# Substitutions in a minibinder against a SnoaL-like domain-containing protein

The target is a SnoaL-like domain-containing protein.

Target sequence: MPAAASTNTRSVVEDLLRRIGTGDPEHIAALYADQGDWRLDWPEAEHGRPATPWIRHRSTRADAAAHYRELAEHHLPQQADTEVERILVDGNDAVVLGEIRQTARSTGRAYRARFALHLTVENGLVTRHHVYEDSLAVAQAFETDRA

Starting binder sequence: SKEKDEELYREQKELLKRFLKKSKDPEEKEIIRRILKALEELKRKGEVTYRSVMRAINRNNYQELSKELRDKVVEIAFKNIPGDGALTLFGPGQ

Folding the sequences together gives this model.
């Protein structure tokens, strides 16, 4: 039972990563359930809303498409060099480990942010997308030099 | 591994050559030619690695290629992930 569930989970996660590499937001979002838990944490109460609109909690398939569209819009695509280092799978859960390497369009700053992406897969669809990442690196890359 | 790196290089190059002949889009063909030139330079310099190959593709307007070609580029990348693991993607983890 756990081995079969893990094989199914891995297949969905690998399909998701392939679609992300292809870069079609609606096609990527089709792997997400119509309702789920898409969480990218930011301490908004303490630090306000950052200039990175995709770093927030959302829940719908349309929101998943918006997430990938917003990522593409805020970076220089020719300078993306993100690396996926491992995919760990246990039952319906997976953790993708790696390092984001991108360049912020608004500032021209390249940055590196290590990440863990926790995914849960149910009935062939992603129901949880939780990002743990170096938010300081991301925030600094998008920070403007205004007094 | 070095064997996986060379396989990635060969498969991506063959794919791109195939689409150079097949494509009817002059802009796509120009992008493919730029990528092929970059790949050939990597080979000449002895710099073929998984990351250098994928970087050469990405830096030459990969996102403007047809979806069909992009899908196949990604398929080859997944087939040839090095044993210690670095698959280069346009990454979401934010």
């Amino acid at each position: 039972m756990p081995a079969a569930a893990s094989t199914n989970t891995r297949s969905v996660v690998e399909d998701l990563l392939r679609r992300i590499g292809t870069g079609d937001p609606e096609h990527i979002a089709a792997l997400y359930a119509d309702q789920g838990d898409w969480r990218l944490d930011w301490p908004e109460a303490e630090h306000g809303r950052p200039a990175t609109p995709w770093i927030r909690h959302r829940s719908t398939r349309a929101d998943a498409a918006a997430h990938y569209r917003e990522l593409a819009e805020h970076h220089l695509p020719q300078q993306a060099d993100t690396e996926v280092e491992r995919i760990l799978v246990d039952g319906n859960d997976a953790v993708v480990l790696g390092e984001i390497r991108q360049t912020a369009r608004s500032t021209g700053r390249a940055y590196r942010a290590r990440f863990a992406l926790h995914l849960t897969v149910e009935n062939g669809l992603v129901t949880r997308h939780h990002v743990y990442e170096d938010s300081l690196a991301v925030a600094q890359a998008f920070e403007t030099d205004r007094a | 591994s070095k064997e996986k790196d060379e396989e990635l290089y060969r498969e991506q190059k063959e794919l791109l050559k195939r689409f150079l002949k097949k494509s009817k889009d002059p802009e796509e063909k120009e992008i493919i030619r730029r990528i092929l030139k970059a790949l050939e330079e990597l080979k000449r310099k002895g710099e073929v690695t998984y990351r250098s190959v994928m970087r050469a593709i990405n830096r030459n307007n990969y996102q403007e290629l047809s979806k069909e070609l992009r899908d196949k580029v990604v398929e080859i990348a997944f087939k040839n992930i090095p044993g210690d693991g670095a698959l280069t993607l346009f990454g979401p983890g934010q």

All structures and effects on binding described here are computed predictions, not measurements.

## Candidate 1

Q: Binder Thr88, in the C-terminal loop, rests against target Asp81. What does Thr88→Tyr do?

A: It brings a predicted gain over the starting design and is kept. The tyrosine only grazes target Asp81 and Thr82, so its contacts do not explain the improvement.

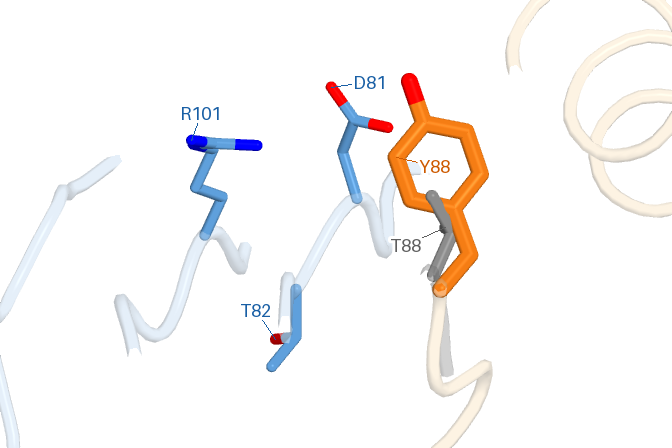
Thr88→Tyr, with the old side chain in gray, the new one in orange, and target Asp81, Thr82 and Arg101 in blue. These views use one predicted model apiece and draw its polar contacts as dashes; the text goes by what most predictions agree on, which may be fewer bonds.

## Candidate 2

Q: Arg70, in the binder's fourth helix, hydrogen-bonds to the backbone of target Thr22. How does Arg70→Gln fare?

A: It scores far below the best design so far, and Arg70 stays. The variant cannot be placed reliably on the target, so its contacts are unknown. Glutamine may be too short to make the same bond.

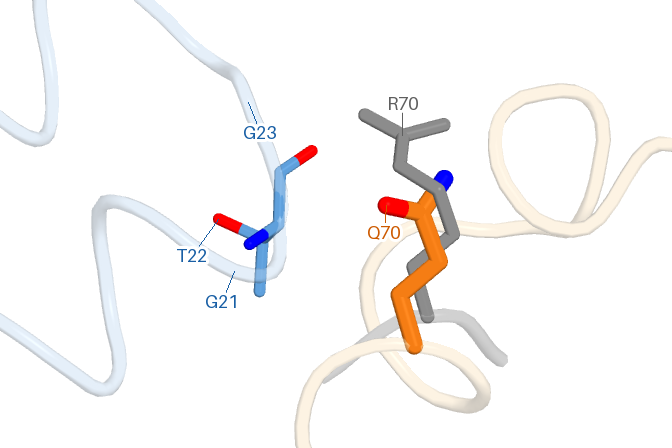
Arg70→Gln beside target Gly21, Thr22 and Gly23.

## Candidate 3

Q: Binder loop residue Ala86 lightly brushes target Glu83, Val84 and Glu85. What follows from Ala86→Ser?

A: The predicted effect is positive, and Ser86 is carried forward. Serine lies against target Glu83 and hydrogen-bonds to it, suggesting that a small donor suits this exposed acid. Elsewhere, binder Arg51 trades its salt bridge with Glu83 for hydrogen bonds to the target backbone at Asp81 and Thr82, which may also help.

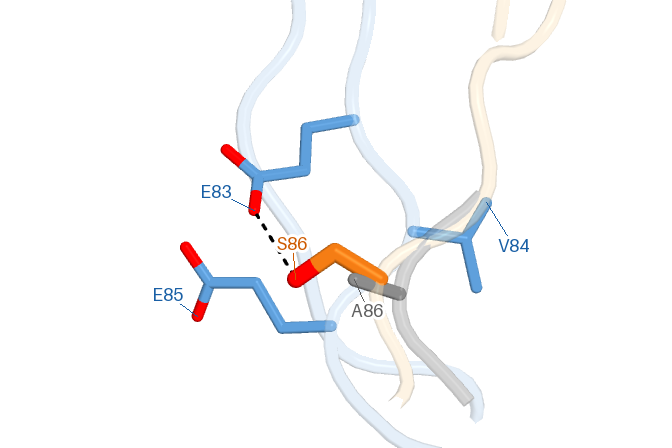
Ala86→Ser beside target Glu83, Val84 and Glu85.

## Candidate 4

Q: Phe78, in the binder's fourth helix, lies across Glu14, Leu17 and Arg18 of a target helix. What is the effect of Phe78→Arg?

A: The predicted loss is large, so Phe78 remains. No trustworthy bound arrangement emerges. The ring probably covers the leucine and the nonpolar stems of its charged neighbors, whereas arginine would bring a like charge close to target Arg18.

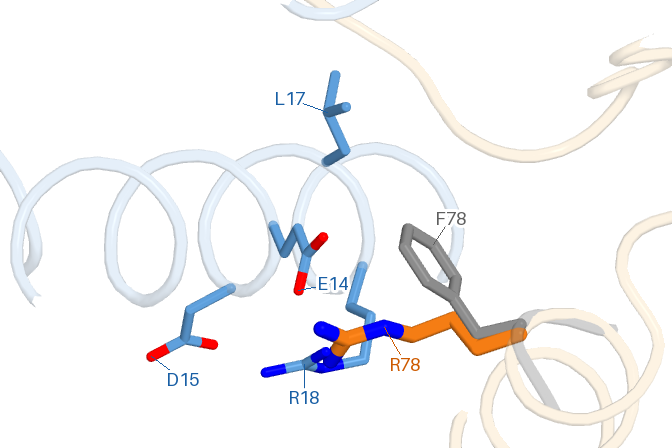
Phe78→Arg, overlaid on the earlier design's pose, with target Glu14, Leu17 and Arg18.

## Candidate 5

Q: Binder loop residue Gly91 skims target Thr82 and Gln102. The binder's terminal Gln94 hydrogen-bonds to target Trp54, Tyr111 and His67 and contacts Leu71, Ile100 and Glu133. How do Gly91→Phe and Gln94→Lys perform together?

A: The pair comes out far behind in the prediction and is dropped. Phe91 makes only glancing contacts, around target Ile20 to Thr22 and Ala80. Lys94 forms a salt bridge with target Glu133 but gives up the bonds to Trp54 and Tyr111. Either a poorly seated ring or a charge beside nonpolar target Ile100 and Val131 could be responsible.

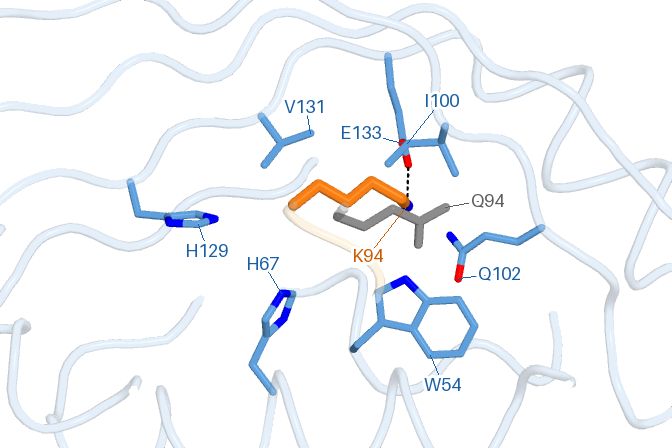
Gln94→Lys among target Trp54, His67, Ile100, Val131 and Glu133.

## Candidate 6

Q: Binder Tyr88 now rests on target Asp81 and hydrogen-bonds to the backbone of Ala80, while binder Gly93 just reaches target Ile100 and Gln102. What happens with Tyr88→Ile and Gly93→Met?

A: This is a much poorer predicted binder, and neither substitution is kept. Ile88 contacts target Glu83 and lacks the tyrosine's hydrogen bond. Met93 extends to target Leu17, Phe115 and Leu117. That packing looks favorable but may displace the loop; the two effects cannot be separated.

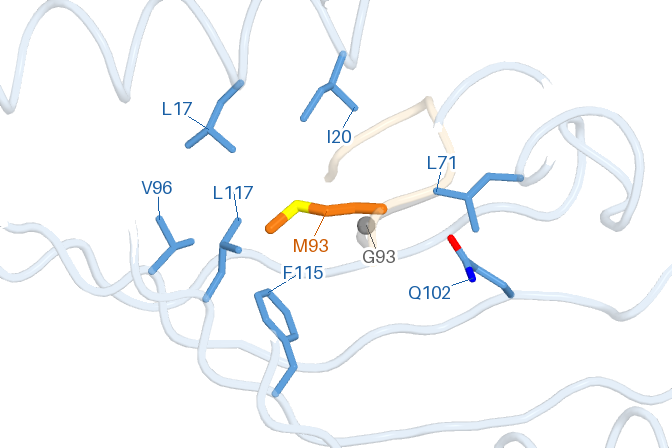
Gly93→Met among target Leu17, Gln102, Phe115 and Leu117.

## Candidate 7

Q: Asn61, in the loop after the binder's third helix, hydrogen-bonds to target Gln78. Where does Asn61→Leu land?

A: It scores far below the best design so far and is set aside. Leucine touches target Gln78, but its side chain cannot hydrogen-bond. Binder Gln94 also loses contact with target Trp54 and Leu71, so the cost may extend beyond the local bond.

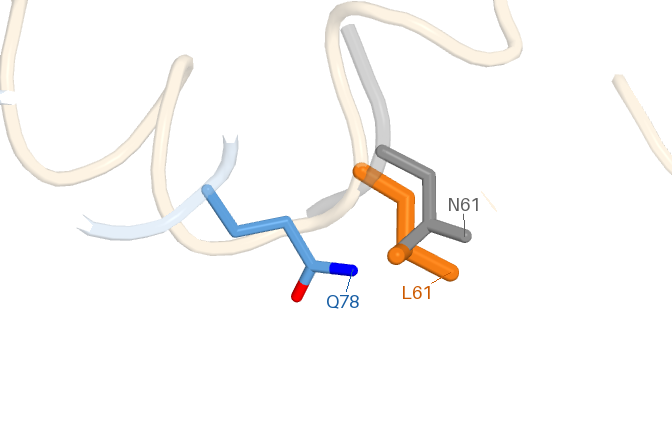
Asn61→Leu next to target Gln78.

## Candidate 8

Q: Arg55, in the binder's third helix, forms a salt bridge with target Asp81, and binder loop residue Phe90 covers target Gly21. What comes of Arg55→Lys with Phe90→His?

A: A large predicted loss results, and both are discarded. Lys55 retains the salt bridge, while His90 hardly meets Gly21. Poorer coverage of the glycine is a plausible cause, though lysine's different geometry could matter too.

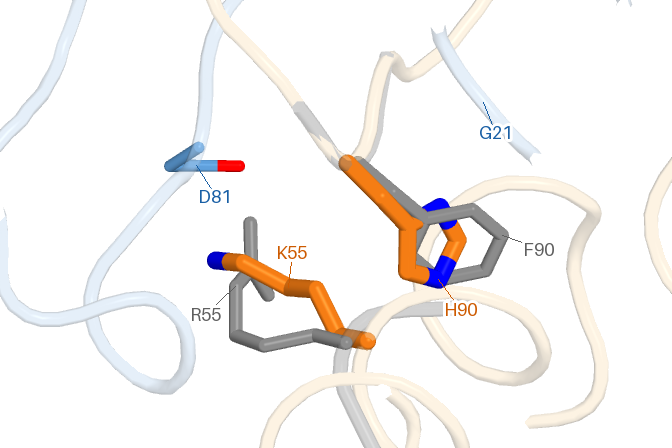
Phe90→His and Arg55→Lys with target Gly21 and Asp81.

## Candidate 9

Q: Binder loop residue Tyr62 hydrogen-bonds to the backbone of target Gly21, and binder Phe78 sits on target Glu14, Leu17 and Arg18. How do Tyr62→Arg and Phe78→Met fare?

A: The predicted effect is strongly negative, so both aromatic residues stay. The complex is too uncertain for contacts to be read. The result fits a need for the ring at position 78, as candidate 4 suggests, but losing Tyr62 may contribute.

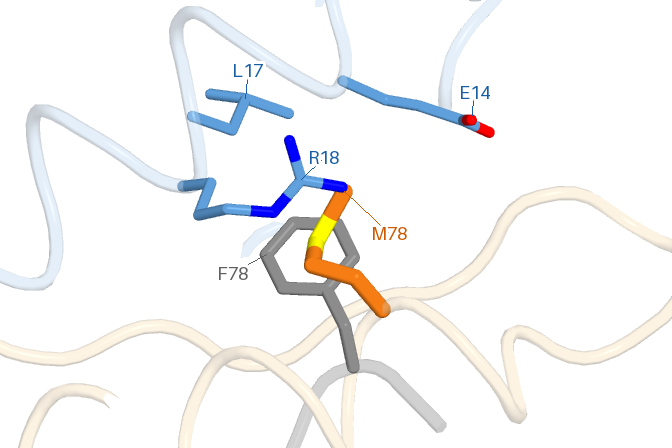
Phe78→Met beside target Glu14, Leu17 and Arg18.

## Candidate 10

Q: Binder Leu87 and Leu89 pair backbone to backbone with target strand residue Val84 and neighboring Thr82, respectively. Their side chains together cover these and target Leu17 and Ile20. What do Leu87→Ile and Leu89→Tyr do?

A: The candidate comes out behind in the prediction, and the leucines remain. Backbone pairing survives, and Tyr89 adds hydrogen bonds to the target backbone at Leu17 and Gly21, but Ile87 no longer reaches Leu17. The lost packing or a bulkier, more polar residue at position 89 may outweigh the new bonds.

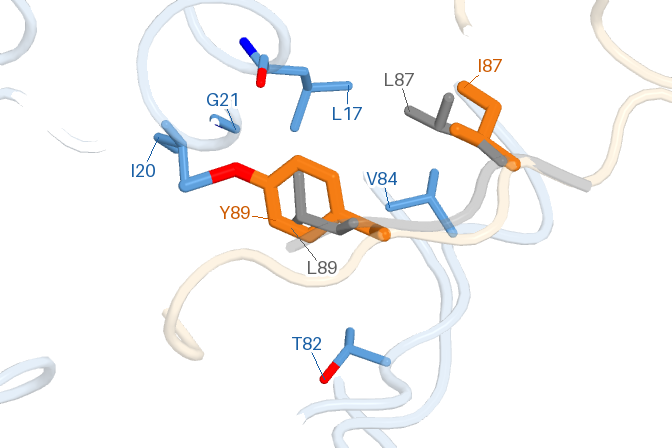
Leu87→Ile and Leu89→Tyr with target Leu17, Ile20, Gly21, Thr82 and Val84.

## Candidate 11

Q: Binder Gln94 hydrogen-bonds to target Trp54, Tyr111 and His67 and lies against Leu71, Ile100 and Glu133. What is the result of Gln94→Ile?

A: It makes a better predicted binder, which becomes the best design so far. Ile94 nestles among target Ile100, Phe115, Leu117 and Val131, while its backbone bonds to target His67 and His129. Filling this nonpolar pocket appears to be worth more than glutamine's side-chain hydrogen bonds.

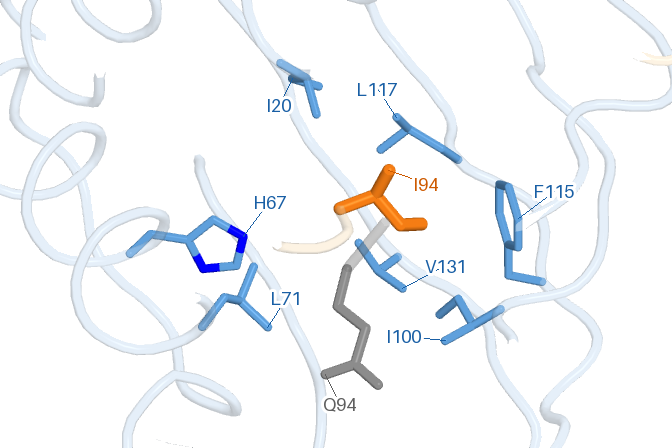
Gln94→Ile among target His67, Ile100, Phe115, Leu117 and Val131.

## Candidate 12

Q: With binder Ile94 touching target Ile100, Phe115, Leu117 and Val131, how does Ile94→Trp compare?

A: It scores far below the isoleucine version, which is retained. Tryptophan keeps target Phe115 and Leu117 but exchanges Ile100 and Val131 for Leu17, Ile20, Thr82 and Val84. Binder Leu89 loses its packing against target Ile20 and Thr82, suggesting that the large ring competes with it for space.

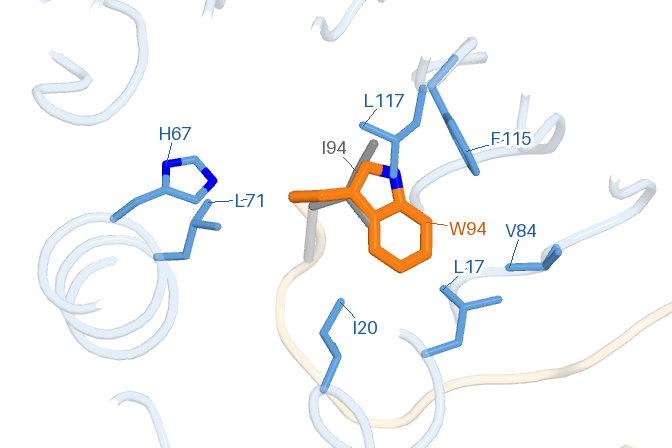
Ile94→Trp among target Leu17, Ile20, Val84, Phe115 and Leu117.

## Candidate 13

Q: Val74, in the binder's fourth helix, fits against target Arg18 and Gly21. What does Val74→Phe bring?

A: It brings a large predicted loss and is dropped. Phenylalanine adds contact with target Leu17, but binder Arg51 and Asn58 lose hydrogen bonds to the target backbone. Extra bulk between the helices probably shifts the binder.

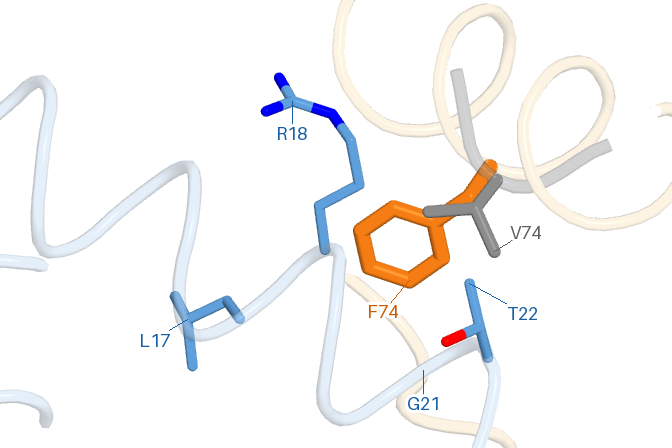
Val74→Phe beside target Leu17, Arg18 and Gly21.

## Candidate 14

Q: Binder Gly91 is now in faint contact with target Ile20 and Gly21. How does Gly91→Leu perform?

A: The predicted effect is negative, and Gly91 stays. Leucine settles on target Ile20, but binder Leu89 loses that same contact, and binder Arg51 loses its bonds to the target backbone. A large side chain here may crowd or reshape the loop, which would also fit candidate 5.

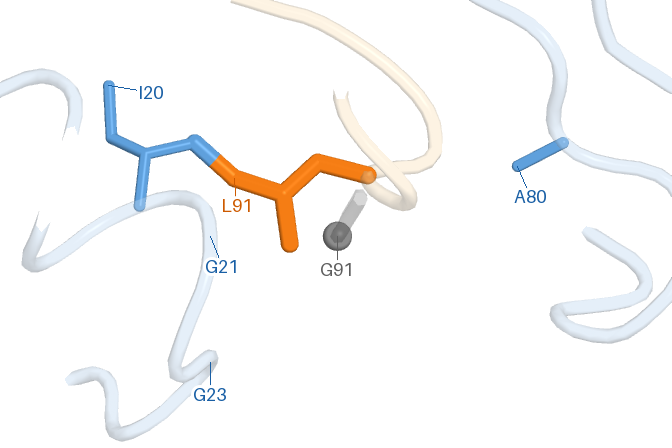
Gly91→Leu near target Ile20, Gly21 and Ala80.

## Candidate 15

Q: Asn58, in the binder's third helix, hydrogen-bonds to the target backbone at Pro77, Gln78 and Ala80. What follows from Asn58→Trp?

A: The variant falls far behind in the prediction and is not kept. Tryptophan makes none of those bonds and merely skims the surface, while binder Arg51 loses its hold on target Asp81. A compact amide seems much better matched to this stretch of backbone.

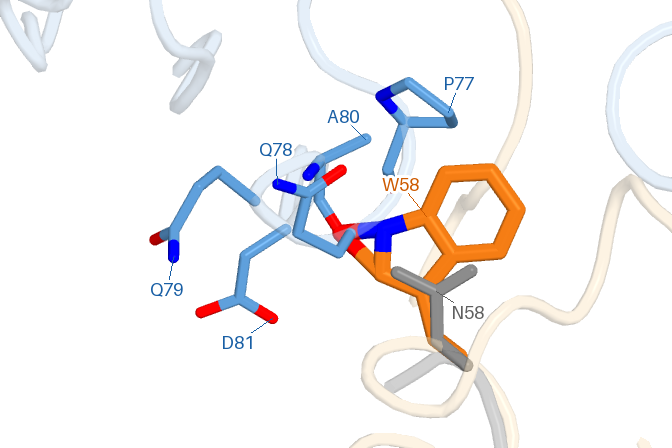
Asn58→Trp beside target Pro77, Gln78, Ala80 and Asp81.

## Candidate 16

Q: Asp71, in the binder's fourth helix, hydrogen-bonds to target Thr22, and binder Gly93 sits loosely near target Ile20, Tyr68, Leu71 and Gln102. What happens with Asp71→Lys and Gly93→Ala?

A: The pair scores above the best design so far, and both are carried forward. Lys71 leans on target Thr22, and the Ala93 backbone hydrogen-bonds to target Gln102. Binder Lys67 also gains a salt bridge with target Asp24. Alanine may steady the loop, and lysine may suit the nearby acid, but neither can be credited alone.

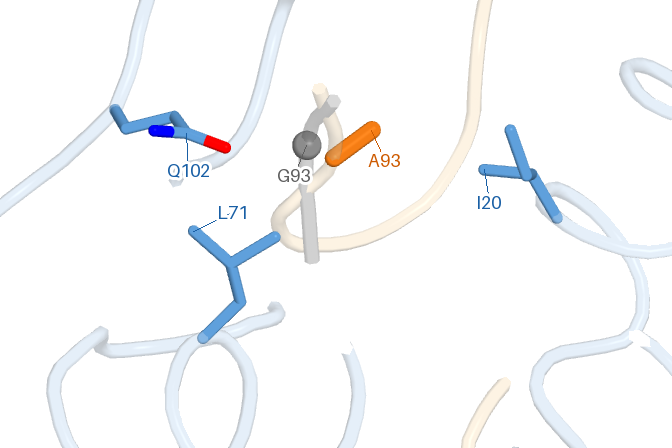
Gly93→Ala near target Ile20, Leu71 and Gln102.

## Candidate 17

Q: Binder Leu87 contacts target Leu17 and Val84 and pairs with the latter's backbone. What is the effect of Leu87→Thr?

A: It yields a poorer predicted binder, so Leu87 remains. Threonine preserves the backbone bond but loses the side-chain packing. Like isoleucine in candidate 10, it misses target Leu17, suggesting that leucine's nonpolar reach matters.

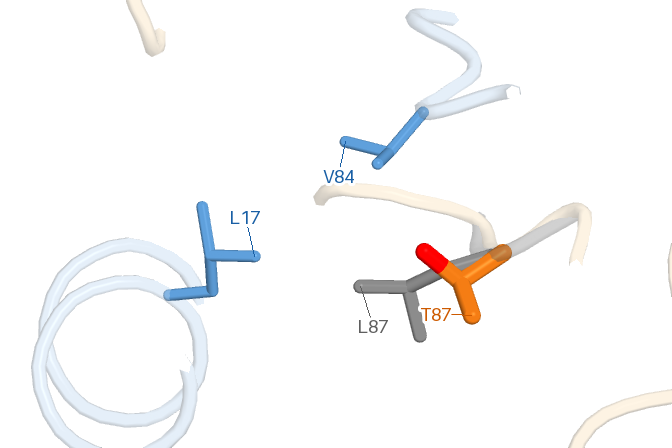
Leu87→Thr with target Leu17 and Val84.

## Candidate 18

Q: Binder Asn61 now only brushes target Gln78, while Lys67, in the binder's fourth helix, forms a salt bridge with target Asp24. How do Asn61→Gly and Lys67→Phe fare?

A: The prediction is about level with the best design so far, and neither is adopted. Gly61 stays in slight contact with Gln78, and Phe67 replaces the salt bridge with packing against target Thr22, Asp24 and His27. This may be an even trade, or the substitutions may offset each other.

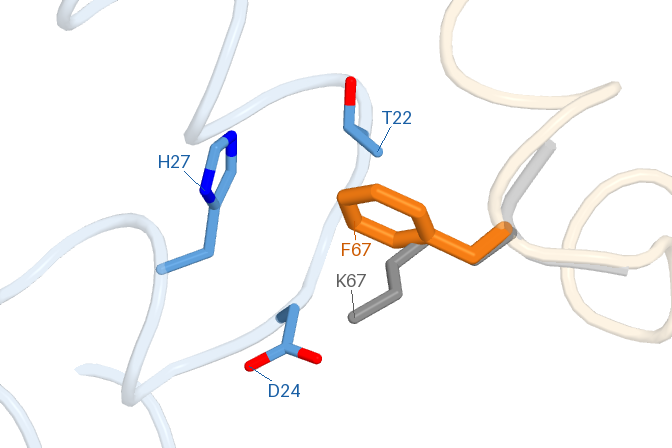
Lys67→Phe beside target Thr22, Asp24 and His27.

## The best design overall

Candidate 16 is the best design, carrying Asp71→Lys, Ala86→Ser, Thr88→Tyr, Gly93→Ala and Gln94→Ile. It comes out far ahead of the start in the prediction, with a confidently modelled interface.

Final binder sequence: SKEKDEELYREQKELLKRFLKKSKDPEEKEIIRRILKALEELKRKGEVTYRSVMRAINRNNYQELSKELRKKVVEIAFKNIPGDGSLYLFGPAI

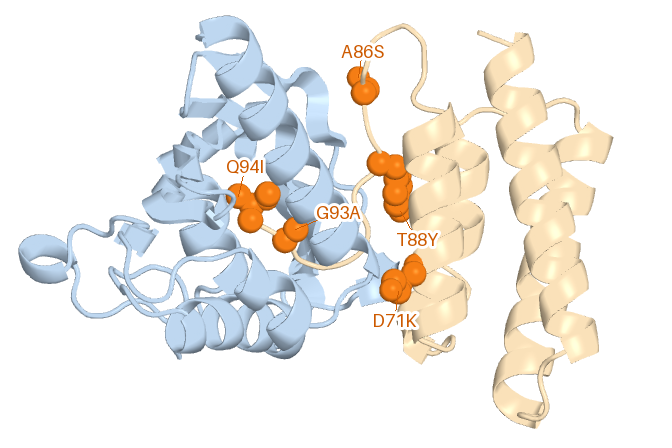
The final complex, with the target in pale blue, the binder in pale orange, and side chains that differ from the start as orange spheres.

## What this target wants from a binder

The predictions favor a binder loop that pairs with the target backbone at Thr82 and Val84, with leucines at positions 87 and 89 covering target Leu17, Ile20 and Val84. They prefer a small hydrogen-bond donor at binder position 86, facing target Glu83, and tyrosine over threonine at 88. The loop does best with small residues at 91 and 93 and a medium-sized aliphatic side chain at 94, in the pocket of target Ile100, Phe115, Leu117 and Val131.

On the binder's helices, the predictions favor compact Val74 and aromatic Phe78 against the target helix around Arg18, with Asn58 and Arg70 donating hydrogen bonds to the target backbone. Binder Arg51 and Arg55 supply positive charge opposite target Asp81.

They disfavor bulky replacements at binder positions 58, 74 and 91, as well as leucine at 61, glutamine at 70, arginine at 78, threonine at 87 and tryptophan at 94. Several candidates add local contacts yet score lower while binder Arg51 or Leu89 loses its own, so a substitution is best judged across the whole predicted interface.